The target is a DUF503 domain-containing protein.

Target sequence: MTIGFCLLELYLPESGSLKGKRSILEGLTKRVRNKFNISISELSDNDLWQKAVLGVAIVCNDSRHANQVLSKVVDLVQKDHRVHLVDYSLEMI

Starting nanobody, numbered sequentially along the chain: QVQLVESGGGLVQAGGSLRLSCAASRRGSKLISVAWFRQAPGKEREFVAKINILTDVQTYGDSVKGRFTISRDNAEYLVYLQMDSLKPEDTAVYYCAALFRRYVGGKREYDLYWGQGTQVTVSS

Here is the predicted structure of the unmutated complex.
């Protein structure tokens, strides 16, 4: 049994407000959930509407599969031009 | 000190090509991403292309996908926008925007800088 875990640190220079940030992140997380069998949630809750941290998790029997899926999630997140990936980490537990 | 210099704009006939350059650097900071935007008179600013320096992932606006290519020169802090098959509708001022990361008191800070813009005119 393998748990794959990915942290994504994001910068959102065009969000304009906390409401704008939430709208961008809700759309992004919905797209990720629609394409992959994973759990995704915003882990940060701060006053800065230009920053966010997303957590992504997958449970499976194959660490190579978990890594491949999480890597594709990282790629998909970067396709949203309103979102800048500024750091990320991948870990298998 | 920030240095963000755009170049390569000009006049070109429809069907032609141009290459824009963005030289983006900031002392004591790491370049994270570079994006191109454009704005035509009377229109809202439009996203054109982005490259993430950390991952080399490229993103394009729908109106330019397949015609424009964003790339970088690792050795010179240069980001290019190759614009092929240009149309009169591509006429606009093109802006480079660069995202930098720096440390202030041990904390990560992010700053987005915009260039002054370079005019691209595509004649029919």
């Amino acid at each position: 049994m393998t748990i794959g875990f990915c942290l994504l640190e994001l910068y959102l220079p065009e969000s304009g407000s906390l409401k704008g940030k939430r709208s961008i992140l809700e759309g992004l997380t919905k797209r990720v959930r629609n394409k992959f069998n994973i759990s995704i949630s915003e882990l940060s809750d701060n006053d800065l509407w230009q920053k966010a941290v997303l957590g992504v998790a997958i449970v499976c029997n194959d660490s190579r599969h978990a890594n491949q899926v999480l890597s594709k999630v990282v790629d998909l997140v970067q396709k949203d031009h309103r979102v800048h990936l500024v750091d990320y980490s991948l870990e298998m537990i | 000190q920030v240095q963000l210099v755009e170049s390569g704009g000009g006049l070109v006939q429809a069907g032609g090509s141009l290459r824009l350059s963005c030289a983006a650097s900031r002392r004591g900071s790491k370049l994270i991403s570079v994006a191109w935007f454009r704005q035509a008179p009377g229109k809202e600013r439009e996203f054109v292309a982005k490259i993430n320096i950390l991952t080399d992932v490229q993103t394009y606006g729908d109106s330019v996908k397949g015609r424009f290519t964003i790339s970088r020169d690792n050795a010179e802090y240069l980001v290019y926008l190759q614009m092929d098959s240009l149309k009169p509708e591509d006429t606009a001022v093109y802006y480079c925007a660069a995202l930098f990361r720096r440390y202030v008191g041990g904390k990560r800070e992010y700053d987005l800088y915009w260039g002054q813009g370079t005019q691209v005119t595509v004649s029919s």

Every structure and outcome here is a computed prediction, untested by experiment.

## Step 1: positions 50 and 59

Do K50T and T59W, in the binder's CDR2, weaken or strengthen binding? They weaken it sharply in the prediction. In the parent, the best design so far, K50 hydrogen-bonds to the backbone of target D80 and V83, while T59 bonds to the Q78 backbone and rests against K79. The variant has no reliable placement. Threonine may be too short to replace lysine, or tryptophan too bulky.

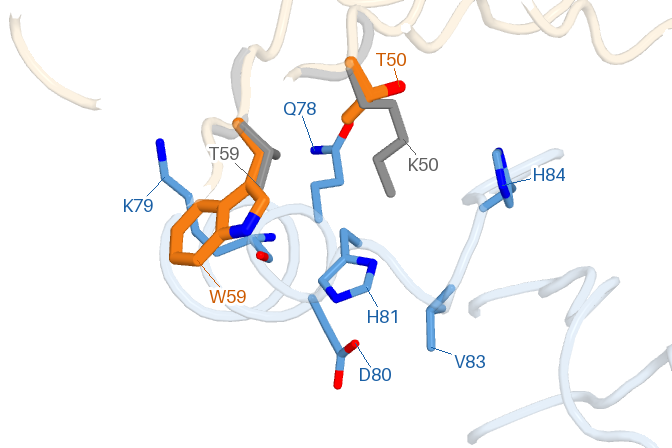
K50T and T59W overlaid on the parent's pose near target Q78, K79, D80 and V83, with old side chains gray, new ones orange and target residues blue. The close-ups each come from a single predicted structure, whose polar contacts are dashed; a bond that most other predictions lack is treated as absent in the text.

## Step 2: positions 54 and 99

L54S in CDR2 with L99T in CDR3: good idea or bad? Bad, as predicted binding drops steeply. L54 lies against target V86, and L99 against Y11 and H84. Small polar side chains probably give up this hydrophobic cover, though either replacement could be responsible.

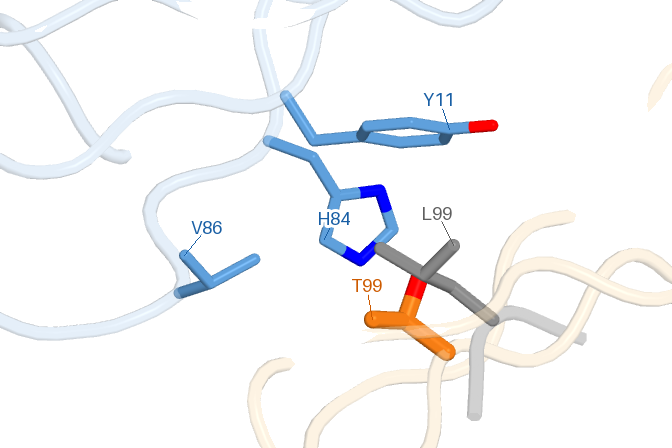
L99T beside target Y11, H84 and V86.

## Step 3: position 58

Is Q58T in CDR2 worth making? Not for binding, where no real change is expected. Q58 has no lasting contact with the target. T58 gains a backbone hydrogen bond to target K79, but to no evident benefit, so the parent stays.

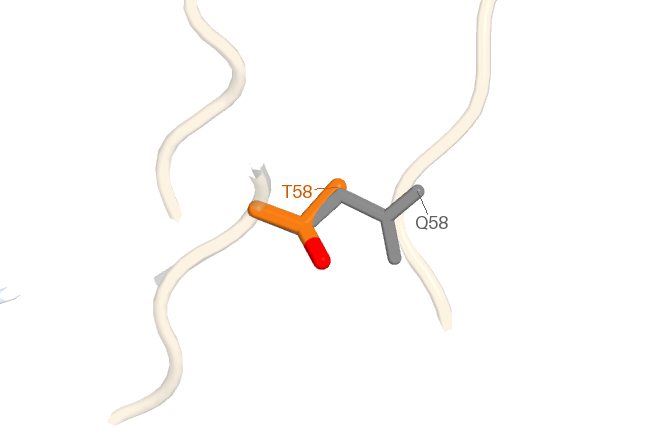
Q58T, with no target residue near enough to draw.

## Step 4: position 110

How does Y110F in CDR3 change affinity? Predicted affinity hardly moves, and Y110 stays. Removing the hydroxyl loses a hydrogen bond to target E9, but the ring still meets Y11, K51 and V86. The ring seems to be what matters.

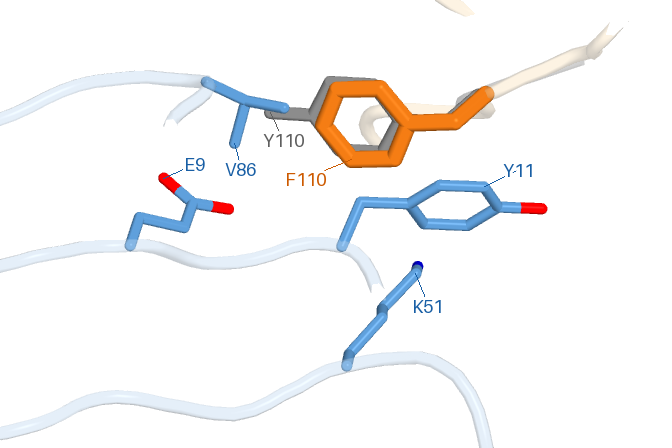
Y110F among target E9, Y11, K51 and V86.

## Step 5: positions 54, 57 and 101

True or false: L54I and V57R in CDR2, with R101F in CDR3, favor binding? False; they are predicted to disfavor it strongly. In the parent, L54 touches target V86, V57 touches Q78, and R101 only grazes V86. A long, charged arginine may suit valine's place poorly, but with no dependable model of this complex, the three effects cannot be separated.

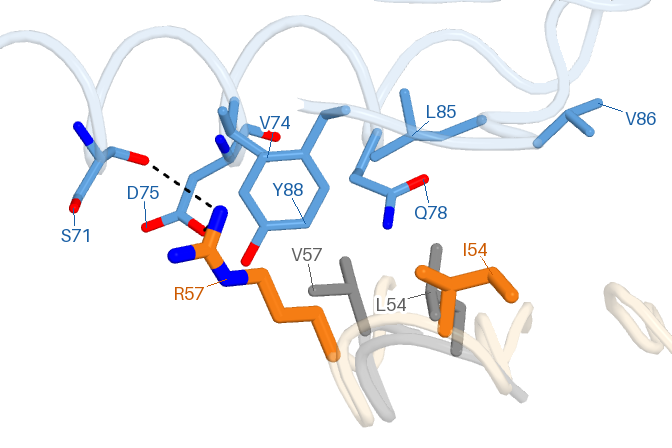
V57R and L54I near target D75, Q78 and V86.

## Step 6: positions 55, 57 and 59

Would you expect T55S, V57E and T59A to help CDR2 engage the target? No, they are predicted to hinder it severely. All three original residues meet target Q78, both threonines through hydrogen bonds. Serine and alanine offer less surface, and glutamate brings negative charge near target D75, which together may undo the grip on this helix.

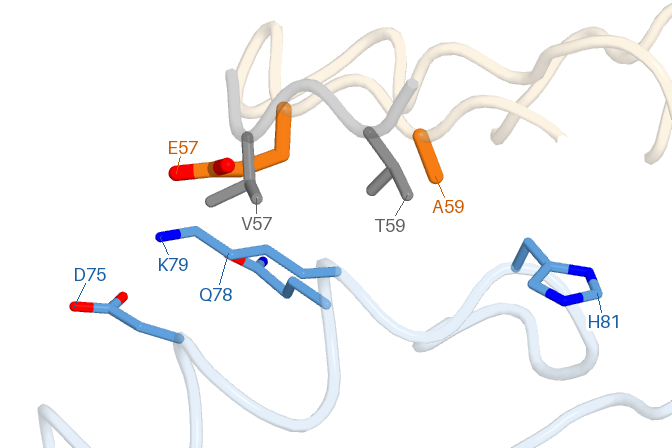
V57E and T59A near target D75, Q78 and K79.

## Step 7: position 33

Does S33N in CDR1 weaken or strengthen binding? It greatly weakens predicted binding. S33 hydrogen-bonds to target H84. Asparagine can form such bonds too, yet the variant finds no convincing fit, suggesting that space is tight here.

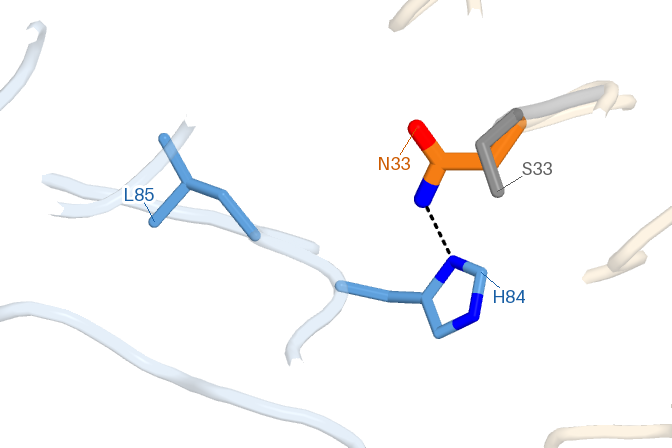
S33N beside target H84 and L85.

## Step 8: position 59

Is T59Y a good idea? Neither good nor bad, since modelled binding holds steady. Tyrosine gives up the bond to the target's Q78 backbone, keeps K79 and reaches D80. Binder K50 and N52 also gain contact with H81 and Q78, respectively. The exchange seems even, and T59 stays. A ring can fit here, so bulk alone may not explain step 1.

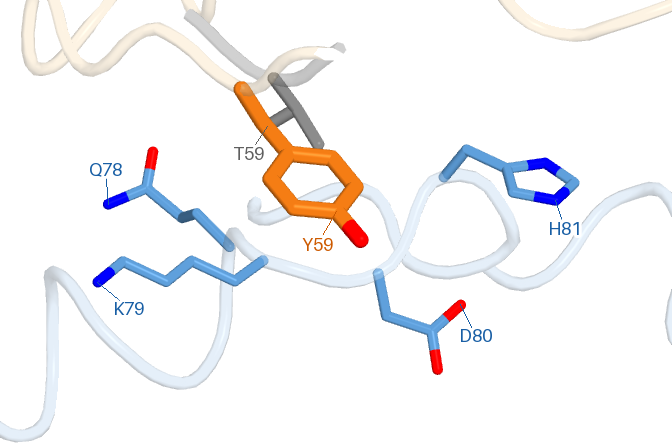
T59Y near target Q78, K79 and D80.

## Step 9: position 33

Is S33Q worth a try? Probably not; a large fall in binding is predicted. Glutamine is longer still than asparagine, and again no trustworthy complex emerges. Both results suggest that the bond to target H84 needs a small side chain.

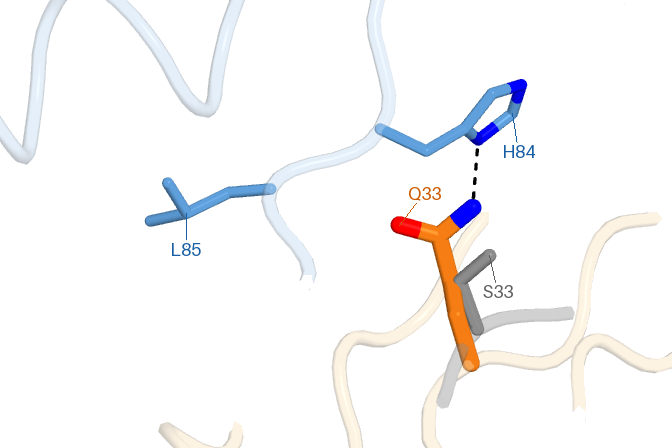
S33Q beside target H84 and L85.

## Step 10: position 108

What does R108H in CDR3 do to affinity? It is predicted to leave it about level. Arginine's salt bridges to target E9 and D87 give way to a backbone hydrogen bond with K51. Those charge pairs appear dispensable, but nothing is gained, so R108 remains.

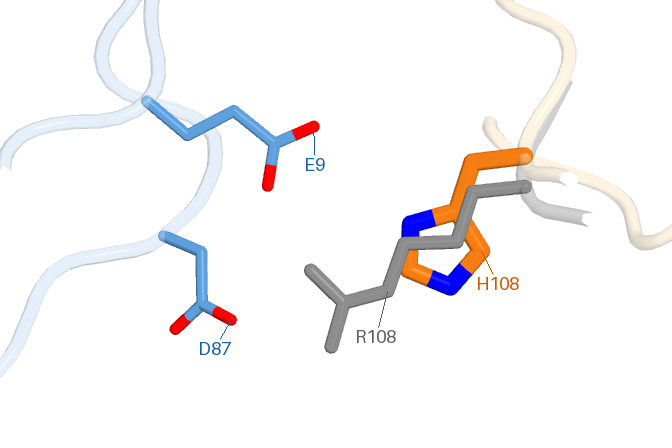
R108H near target E9 and D87.

## Step 11: positions 52, 54 and 57

True or false: N52Q, L54I and V57Y in CDR2 favor binding? True, by prediction, and this becomes the parent. Q52 keeps asparagine's hydrogen bond to the target's L85 backbone while also lying against Q78, H84 and L85. Position 54 shifts from V86 to D87. Where valine reached only Q78, Y57 spans D75, Q78 and K79. Broader coverage plausibly explains the gain, though no single replacement can claim it. L54I also appeared in step 5, so it is evidently tolerable in other company.

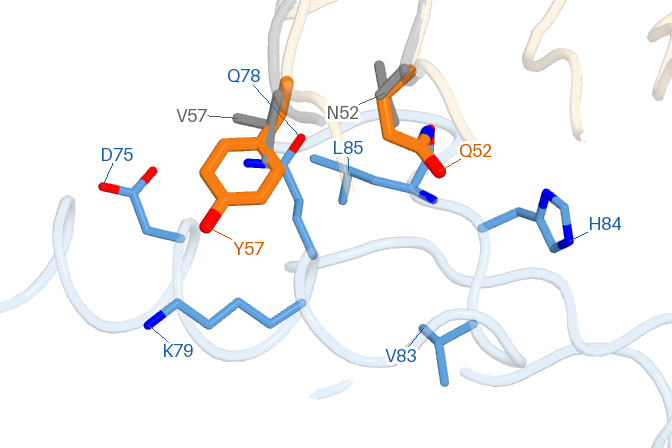
N52Q and V57Y near target D75, Q78, K79, H84 and L85.

## Step 12: positions 55, 110 and 112

Should T55L in CDR2, with Y110G and L112F in CDR3, help engagement? No, they should hinder it badly, according to the prediction. Leucine cannot make T55's hydrogen bond to target Q78, and glycine removes the ring covering Y11, K51 and V86. Either loss could outweigh whatever phenylalanine does at L112's contact with P13.

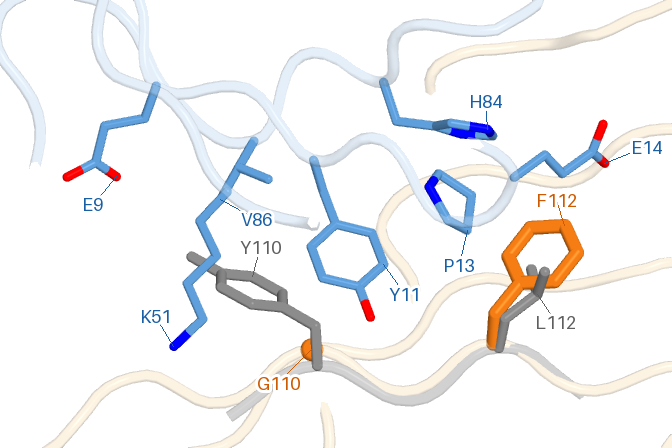
Y110G and L112F overlaid on the parent's pose near target Y11, P13, K51 and V86.

## Step 13: positions 57 and 110

Do Y57F and Y110F weaken or strengthen binding? They strengthen predicted binding, and both are carried forward. F57 still covers target D75, Q78 and K79, and F110 still covers Y11, K51 and V86, while binder I54 adds contact with L85. Neither hydroxyl makes a steady bond to the target in the parent, so shedding them may ease burial. Y110F was neutral in step 4, which points to Y57F or the changed surroundings.

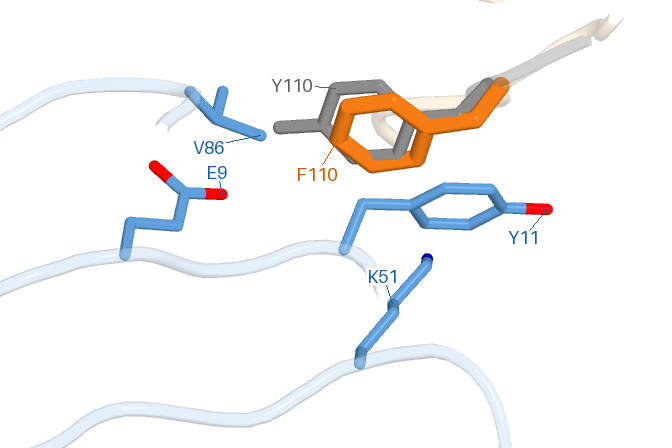
Y110F among target E9, Y11, K51 and V86.

## Step 14: positions 99, 110 and 112

L99R, F110Y and L112T in CDR3: good idea or bad? Bad, with a steep predicted drop. Tyrosine has already served at 110, so suspicion falls on the others. Arginine puts charge where L99 meets target Y11 and H84, and threonine offers P13 less hydrophobic surface than leucine does.

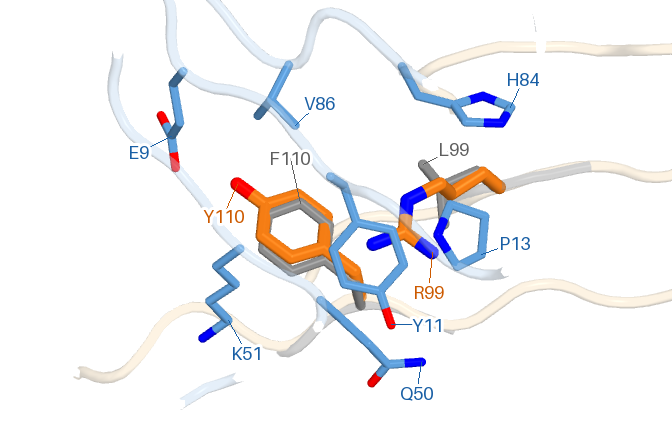
F110Y and L99R overlaid on the parent's pose near target Y11, K51, H84 and V86.

## Step 15: positions 32 and 110

Are I32L in CDR1 and F110V worth making? Probably not; binding is predicted to fall. L32 keeps isoleucine's contact with target V86, while V110 holds Y11 and V86 but no longer reaches K51. Binder I54 also loses L85 and D87, and R108 loses a backbone bond to K51. The missing ring is a plausible cause, though I32L may contribute.

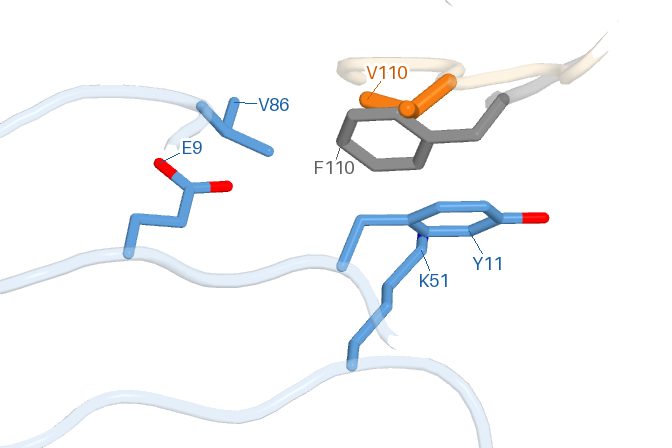
F110V near target Y11, K51 and V86.

## Step 16: position 112

How does L112Y change affinity? It is predicted to raise it, and the replacement is kept. Tyrosine, like leucine, rests on target P13, and aromatic rings often stack well against proline. Binder S33 and K50 also gain close contact with H84, suggesting a snugger fit overall.

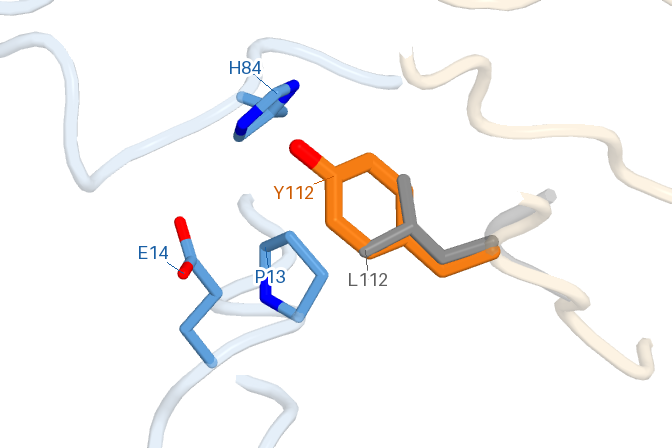
L112Y near target P13, E14 and H84.

## What the target wants

The best design comes from step 16. It carries N52Q, L54I, V57F, Y110F and L112Y, and is predicted to bind far better than the start.

Final sequence: QVQLVESGGGLVQAGGSLRLSCAASRRGSKLISVAWFRQAPGKEREFVAKIQIITDFQTYGDSVKGRFTISRDNAEYLVYLQMDSLKPEDTAVYYCAALFRRYVGGKREFDYYWGQGTQVTVSS

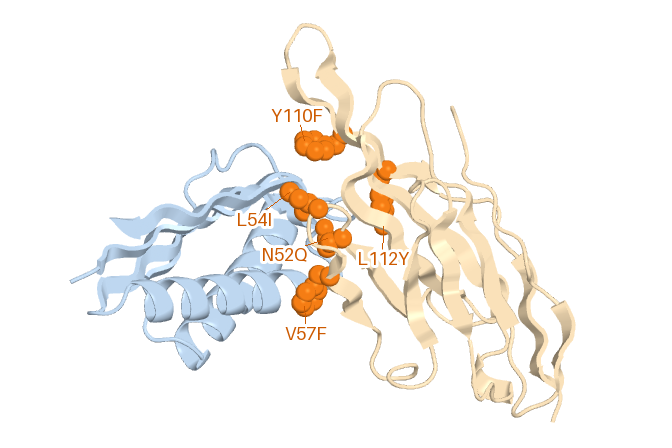
The final complex, with the target pale blue, the binder pale orange and side chains that differ from the start as orange spheres.

Along the target's helix at D75, Q78 and K79, the predictions favor an aromatic ring at binder position 57, with T55 hydrogen-bonding to Q78 and threonine or tyrosine at 59. From target D80 to D87, they favor a small serine at 33 facing H84, K50 and Q52 bonding to backbone, and hydrophobic residues at 32 and 54.

Around target Y11, P13 and K51, they favor leucine at 99, a ring at 110 and tyrosine at 112. Binder F47 adds contact with H81, and R45 and R108 pair with E14 and E9, though arginine at 108 seems optional.

The clearest thing to avoid is a larger amide at 33. Charge at 57, polar residues at 99 and small residues at 110 also accompany predicted losses, but only in combination with other replacements.